Substitutions in a nanobody against a DUF3795 domain-containing protein

The starting design was a 114-residue nanobody modelled against a largely helical surface of a DUF3795 domain-containing protein from Candidatus Cloacimonas sp. Every structure and outcome here came from computer prediction, with nothing measured at the bench.

Target: MKKLISACGIDCSKCEAYIATINDDNDLRQKVAVEWSKRYQHQMSHAEINCNACQSEGIKFSWCAKCPIRACATAKGYRTCAECSDLPCDTNKFLYEVAPEALANLKELM

Starting design: QVQLQESGGGLVQAGGSLRLSCAASGSSIEDEPMGWYRQAPGKQREFVAISYAGPLFYAGSVKGRFTISRDNAKNTVYLQMNSLEPEDTAVYYCNVFLDNELYWGQGTQVTVSA

The two are predicted to dock like this:
């Protein structure tokens, strides 16, 4: 599957919410809703698990819709944070501690 | 324009607990991305806990010991810190992402003695 690198470096092609959306897979949506509700201590239903990926048009999962990293990159005219001379910064540094592969993905772009 | 004020810091012995508060005024922070960061002397500011309205993220060094929560009716975010260690000593800051800008509080000192 072709990589879909988000503004922050996450590969959306590997995200189960994205996969469930493009395949219209309600069983996977239910699995994700249960898993993410427990992991993030926030009750959500399968109907909320919709995401067309960070850099595409269309619906995004709630945290992606309000994502400060995407908002910052967009405001500066960047497709990803790989274009920013301040990488990593206070806005995105937390992600590279919890998901270091995201930074590796950005480095592959430059 | 939103203003953030942290409180609840202080001196505590190792193994103890503290609860930090971050009260917002000037704008609602309901469901806005917020976080707690800390900076020890001579070190770069580091992430502690982040809340994206639902999803929560914790630094590995605090996972299982610290809990971020919020009370939208009070326009306030909390950080419950349990099993404190001397390495948790730092100035703790909260922030909120609002209208494409990050706003920071002035910080509250937490000191954990052996």
């Amino acid at each position: 599957m072709k990589k879909l690198i988000s503004a922050c470096g996450i590969d959306c092609s590997k995200c189960e919410a994205y996969i469930a959306t493009i395949n219209d897979d309600n069983d996977l949506r239910q699995k994700v809703a249960v898993e993410w509700s427990k992991r993030y201590q926030h009750q959500m239903s399968h109907a909320e698990i919709n995401c067309n990926a960070c850099q595409s048009e269309g619906i995004k999962f709630s945290w992606c819709a309000k994502c400060p990293i995407r908002a910052c990159a967009t405001a500066k005219g960047y497709r990803t944070c790989a274009e920013c001379s301040d990488l990593p910064c206070d806005t995105n540094k937390f992600l590279y501690e919890v998901a270091p592969e995201a930074l590796a993905n950005l480095k592959e772009l430059m | 324009q939103v203003q953030l004020q942290e409180s609840g810091g202080g001196l505590v012995q190792a193994g103890g607990s503290l609860r930090l508060s971050c009260a917002a005024s000037g704008s609602s922070i309901e469901d806005e991305p917020m976080g707690w960061y800390r900076q020890a002397p001579g070190k770069q500011r580091e992430f502690v806990a982040i809340s994206y309205a639902g999803p929560l993220f914790y630094a590995g060094s605090v996972k299982g010991r610290f809990t971020i929560s919020r009370d939208n009716a009070k326009n306030t975010v909390y950080l419950q810190m349990n099993s404190l260690e001397p390495e948790d000593t730092a100035v703790y800051y909260c922030n909120v992402f609002l209208d494409n800008e990050l706003y920071w509080g002035q910080g509250t000192q937490v000191t954990v003695s052996a």

Numbering is sequential along each chain and follows no antibody scheme. The binder's F47, I50, Y52 and F57 gathered around target F94, while its P33, Y52 and F97 lay against target P68. Binder P55 met target Y40 and W63. From the framework, Y37 hydrogen-bonded to the backbone of target D90, and R45 formed a salt bridge with its side chain.

Step 1 combined I50P in CDR2 with L102G in CDR3. The isoleucine had touched target F94, and the leucine target T91. The pair was predicted to destabilize the complex severely. No reliable pose emerged. Proline may have distorted the backbone, and glycine removed a hydrophobic side chain, but their effects could not be separated.

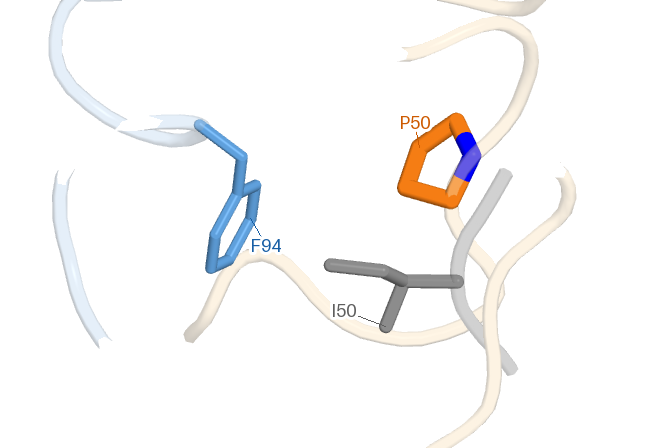
I50P beside target F94, with the old side chain gray, the new one orange and target residues blue. Only one of the repeated predictions is pictured each time, with dashes for its possible hydrogen bonds; the text counts only contacts that most of the models share.

Step 2 made L56F in CDR2, where leucine only grazed target Y40 and Q41. Predicted affinity stayed about level, and leucine was retained. The new ring rested on target Y40, a contact that apparently added little.

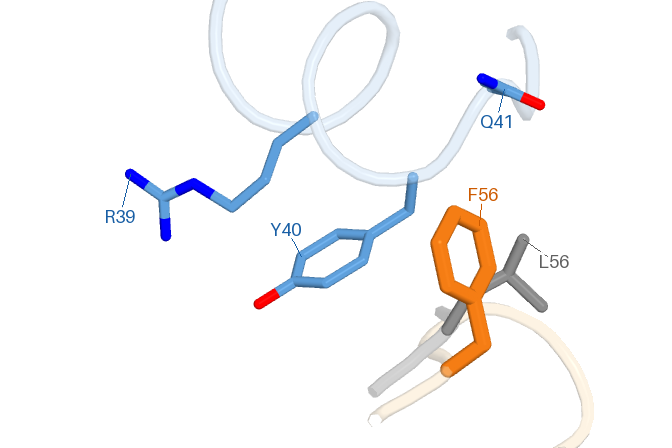
L56F with target R39, Y40 and Q41.

Step 3 tried F97Y in CDR3, whose phenylalanine lay against target P68 and A71. It was predicted to be harmless, without enough benefit to be kept. Tyrosine preserved those contacts and hydrogen-bonded to the backbone of target P68, perhaps only repaying the cost of taking its hydroxyl out of water.

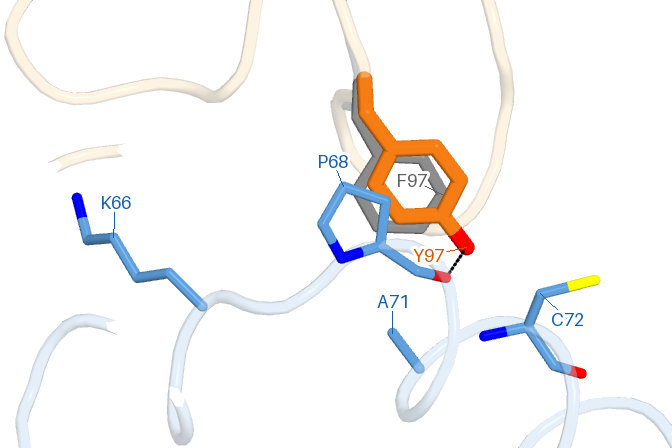
F97Y with target K66, P68, A71 and C72.

Step 4 was E30N, at a CDR1 position without lasting target contact. The modelled interaction was essentially unchanged, and glutamate stayed. Asparagine also made no steady contact, which probably explained why losing the charge mattered so little.

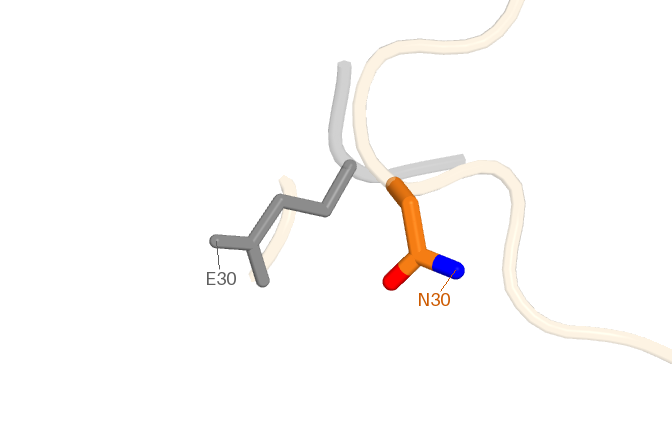
E30N, with no target residue near enough to draw.

Step 5 introduced P55Y in CDR2, where proline touched target Y40 and W63. Predicted affinity rose sharply, and this became the running best. Tyrosine nestled against target H42, M44, F61, S62 and W63 and hydrogen-bonded to S62. Nearby, binder Y52 gained contact with target K66 and C67, and binder A53 with K66. The longer side chain seemed to fill a largely aromatic pocket while finding a polar partner there.

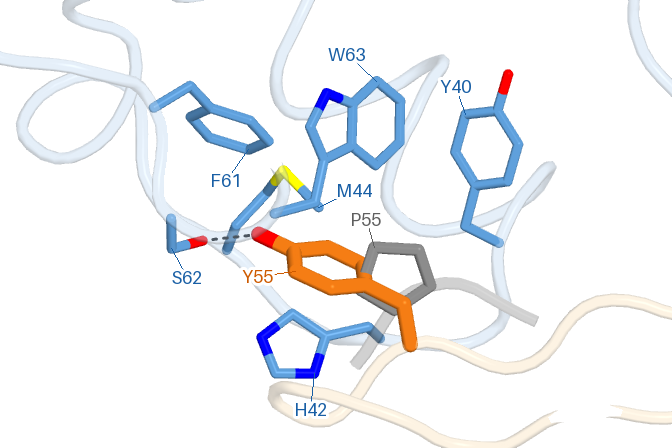
P55Y with target Y40, H42, M44, F61, S62 and W63.

Step 6 added A53F in CDR2, where alanine now touched target K66. The substitution was predicted to stabilize the complex and joined P55Y in the running best. Phenylalanine spanned target W63, K66 and P68, probably burying surface beyond the reach of a methyl group. Binder Y52 drew away from target K66 and C67. Binder Y55 exchanged packing against target S62 for Y40, while keeping its hydrogen bond.

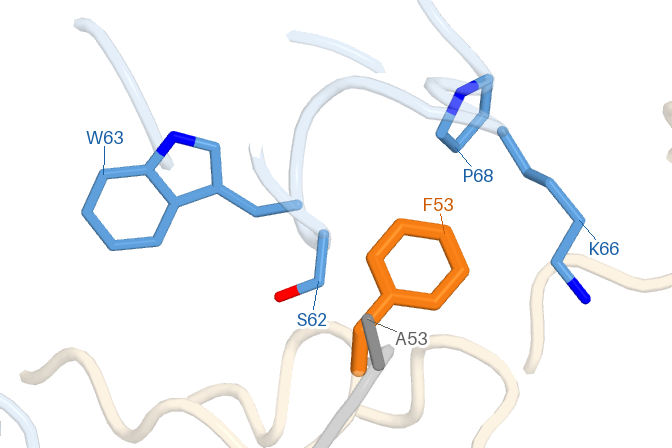
A53F with target S62, W63, K66 and P68.

Step 7 tested Y55H. The tyrosine sat among target Y40, H42, M44, F61 and W63, bonded to S62. The modelled interaction got much weaker. Histidine instead touched target R39 and Y40, hydrogen-bonding to the latter. The backbone bonds from binder G54 to target H42 and from binder L56 to target Y40 disappeared. The smaller, more polar ring apparently could not hold the loop in the pocket.

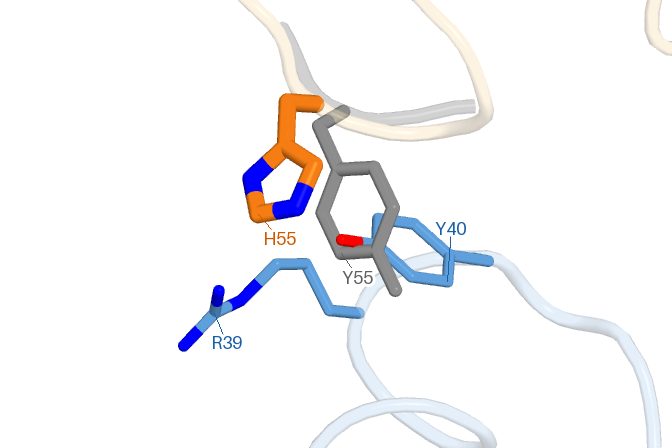
Y55H with target R39 and Y40, the old binder overlaid on the new pose.

Step 8 made F57K in CDR2, replacing a ring that lay on target Y40, W63 and V98. Predicted affinity fell steeply. Lysine hydrogen-bonded to the backbone of target V98 and formed a salt bridge with target E101, but the pose moved and binder G54 and L56 lost their backbone bonds. The new polar contacts seemed a poor exchange for hydrophobic packing and a seated loop.

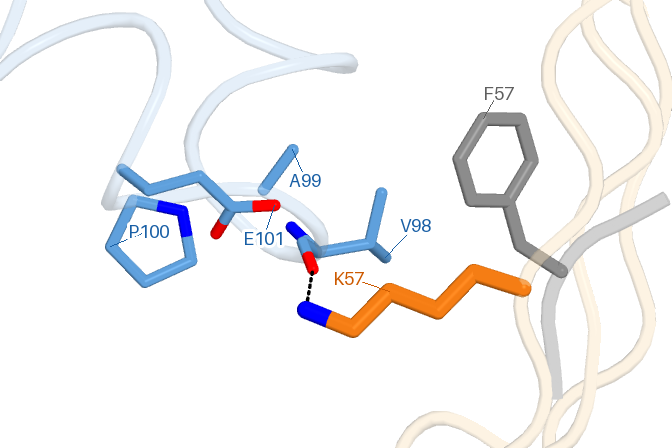
F57K with target V98, A99, P100 and E101, the old binder overlaid on the new pose.

Step 9 tried Y55W, replacing the pocket tyrosine bonded to target S62. It was predicted to be very harmful. Tryptophan touched the same pocket walls but hydrogen-bonded to target H42 in place of S62, and binder G54 lost its own bond to H42. Aromatic bulk alone appeared insufficient without suitably placed hydrogen bonds.

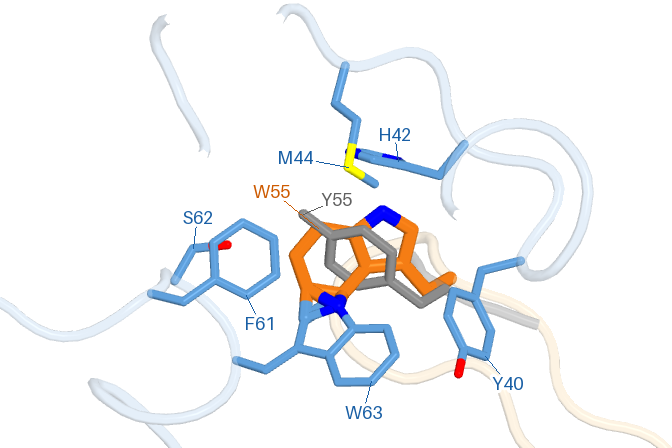
Y55W with target Y40, H42, M44, F61, S62 and W63.

Step 10 paired G54A and F57T in CDR2. The glycine backbone bonded to target H42, and the phenylalanine covered target Y40, W63 and V98. Together the substitutions were predicted to destabilize the complex greatly. Alanine touched H42 without the bond, threonine only brushed Y40, and binder F53 left target P68. Altered loop geometry, lost hydrophobic surface or both could have been responsible.

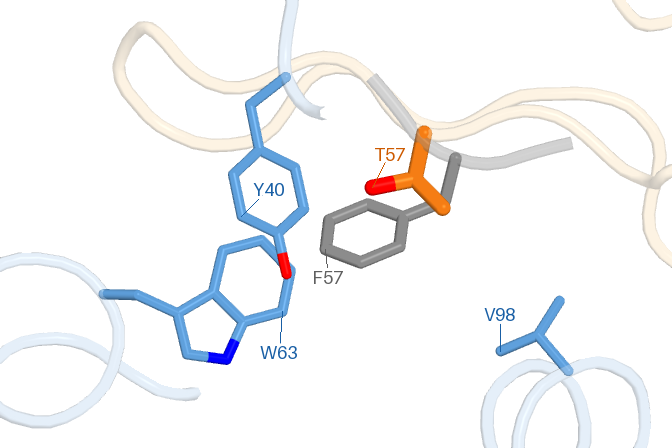
F57T with target Y40, W63 and V98.

Step 11 was I50L, at the isoleucine resting on target F94. Predicted affinity fell. Leucine still touched F94, so the contacts did not explain the decline.

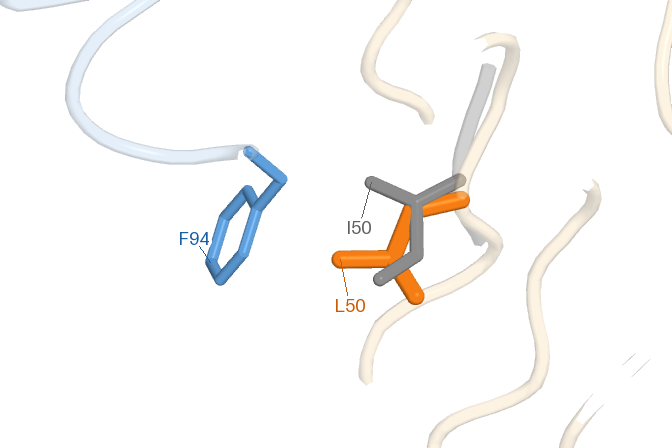
I50L with target F94.

Step 12 made I50V at that same contact with target F94. The modelled interaction became far weaker than in the running best. Valine kept the contact, but binder F57 lost target V98. The shorter side chain may have given less support to the surrounding hydrophobic cluster.

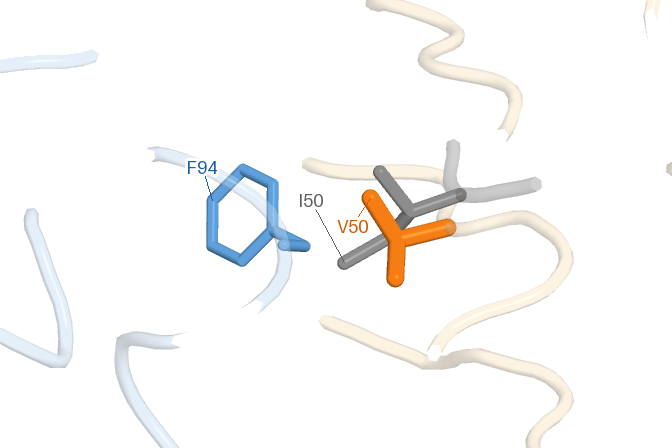
I50V with target F94.

Step 13 tested F57I, replacing the ring against target Y40, W63 and V98. Predicted affinity held roughly steady, and the running best still carried only P55Y and A53F. Isoleucine touched target Y40, W63 and F94. Binder G60 gained a backbone bond to target E97, while binder F53 lost target W63. A sizeable hydrophobic side chain seemed sufficient here, even without a ring.

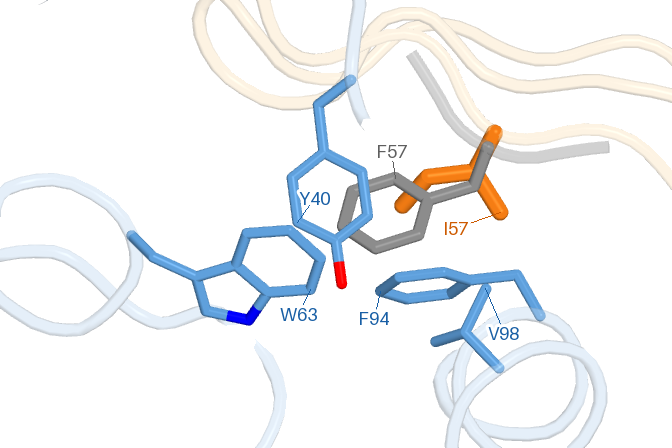
F57I with target Y40, W63, F94 and V98.

Step 14 introduced G54D, at the glycine whose backbone bonded to target H42. It was predicted to be strongly harmful. Aspartate leaned on H42 without that bond, as alanine had. Binder F53 lost target P68, and binder F57 lost target V98. The loop may have needed glycine's flexibility or lacked room for a side chain.

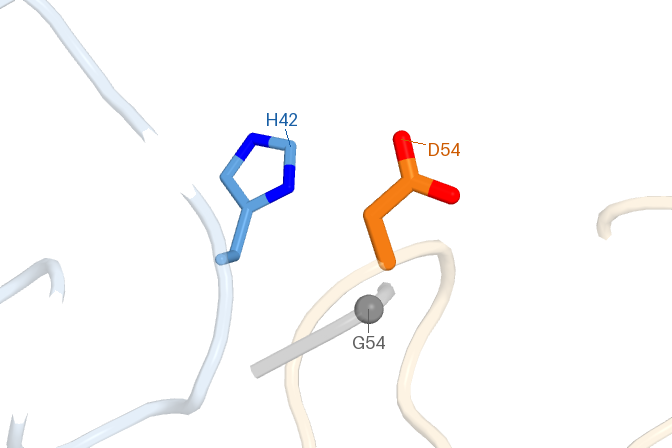
G54D with target H42.

Step 15 combined I50F and Y52I in CDR2. The isoleucine touched target F94, and the tyrosine target W63, P68 and F94. The modelled interaction got stronger, and both substitutions entered the running best. Binder F50 now bridged target P68 and F94, while binder I52 met target W63 and K66. Target K66 also gained a salt bridge with binder E32 and contact with binder P33, although binder F53 left target P68. The new ring may have taken over part of the old tyrosine's role, but neither substitution was tested alone.

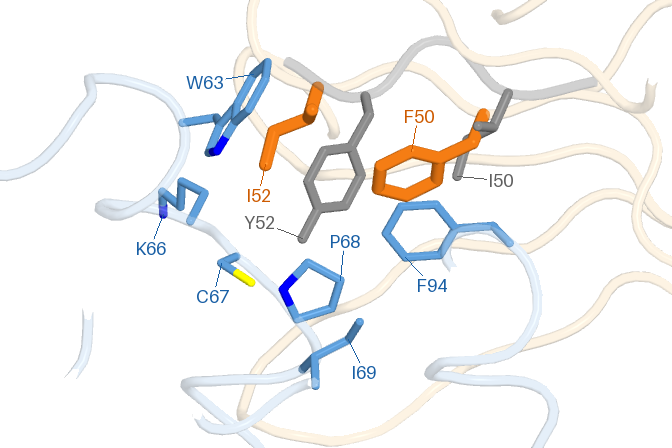
I50F and Y52I with target W63, K66, C67, P68, I69 and F94.

Step 16 tried Y55R, where tyrosine still occupied the aromatic pocket and bonded to target S62. Predicted affinity fell sharply. Arginine retained only target Y40 and W63, and binder I52 and F53 also lost contacts. A flexible, charged chain probably matched the pocket poorly.

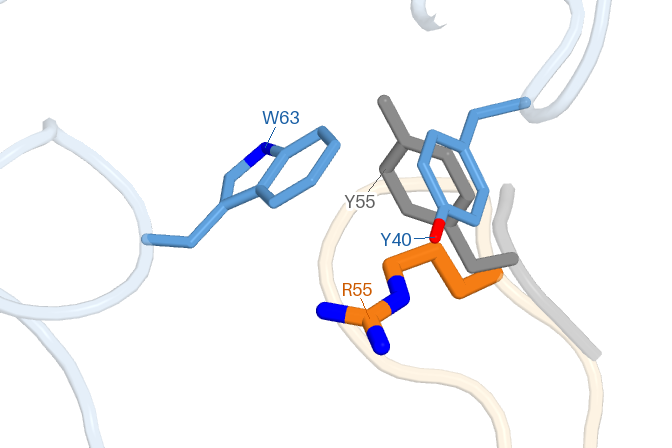
Y55R with target Y40 and W63, the old binder overlaid on the new pose.

Step 17 made F53Y, where phenylalanine now lay along target S62, W63, A65 and K66. It was predicted to be harmless but no improvement, so phenylalanine stayed. Tyrosine kept these contacts except A65 and made no hydrogen bond to the target, suggesting that the ring did the useful work.

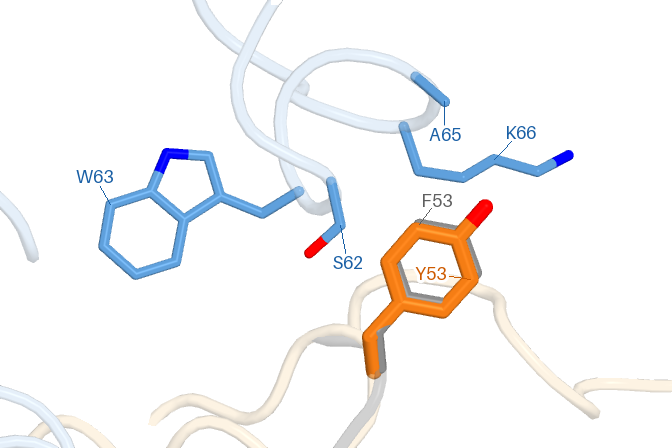
F53Y with target S62, W63, A65 and K66.

The best design overall came from step 15 and carried I50F, Y52I, A53F and P55Y. Its interface was confidently modelled, and its predicted affinity was far above that of the start.

Final design: QVQLQESGGGLVQAGGSLRLSCAASGSSIEDEPMGWYRQAPGKQREFVAFSIFGYLFYAGSVKGRFTISRDNAKNTVYLQMNSLEPEDTAVYYCNVFLDNELYWGQGTQVTVSA

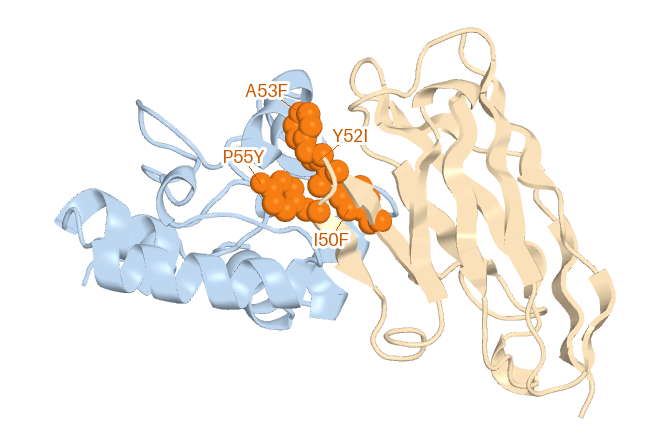
The final complex, with the target pale blue, the binder pale orange and side chains changed from the start as orange spheres.

The predictions favored a binder whose CDR2 laid hydrophobic side chains across target Y40, W63, P68 and F94. The clearest preference was tyrosine at binder position 55, enclosed by target Y40, H42, M44, F61 and W63 and bonded to S62. They also favored an aromatic ring at binder position 53, glycine at 54, phenylalanine or isoleucine at 57, and F50 with I52 as a pair. Salt bridges from binder E32 to target K66 and binder R45 to target D90 accompanied this core, though neither was tested directly. The changes they disfavored were histidine, tryptophan or arginine at 55, aspartate at 54, lysine at 57, and leucine or valine at 50. Extra polar contacts brought no predicted gain when they came at the expense of the CDR2 loop's packing and backbone hydrogen bonds.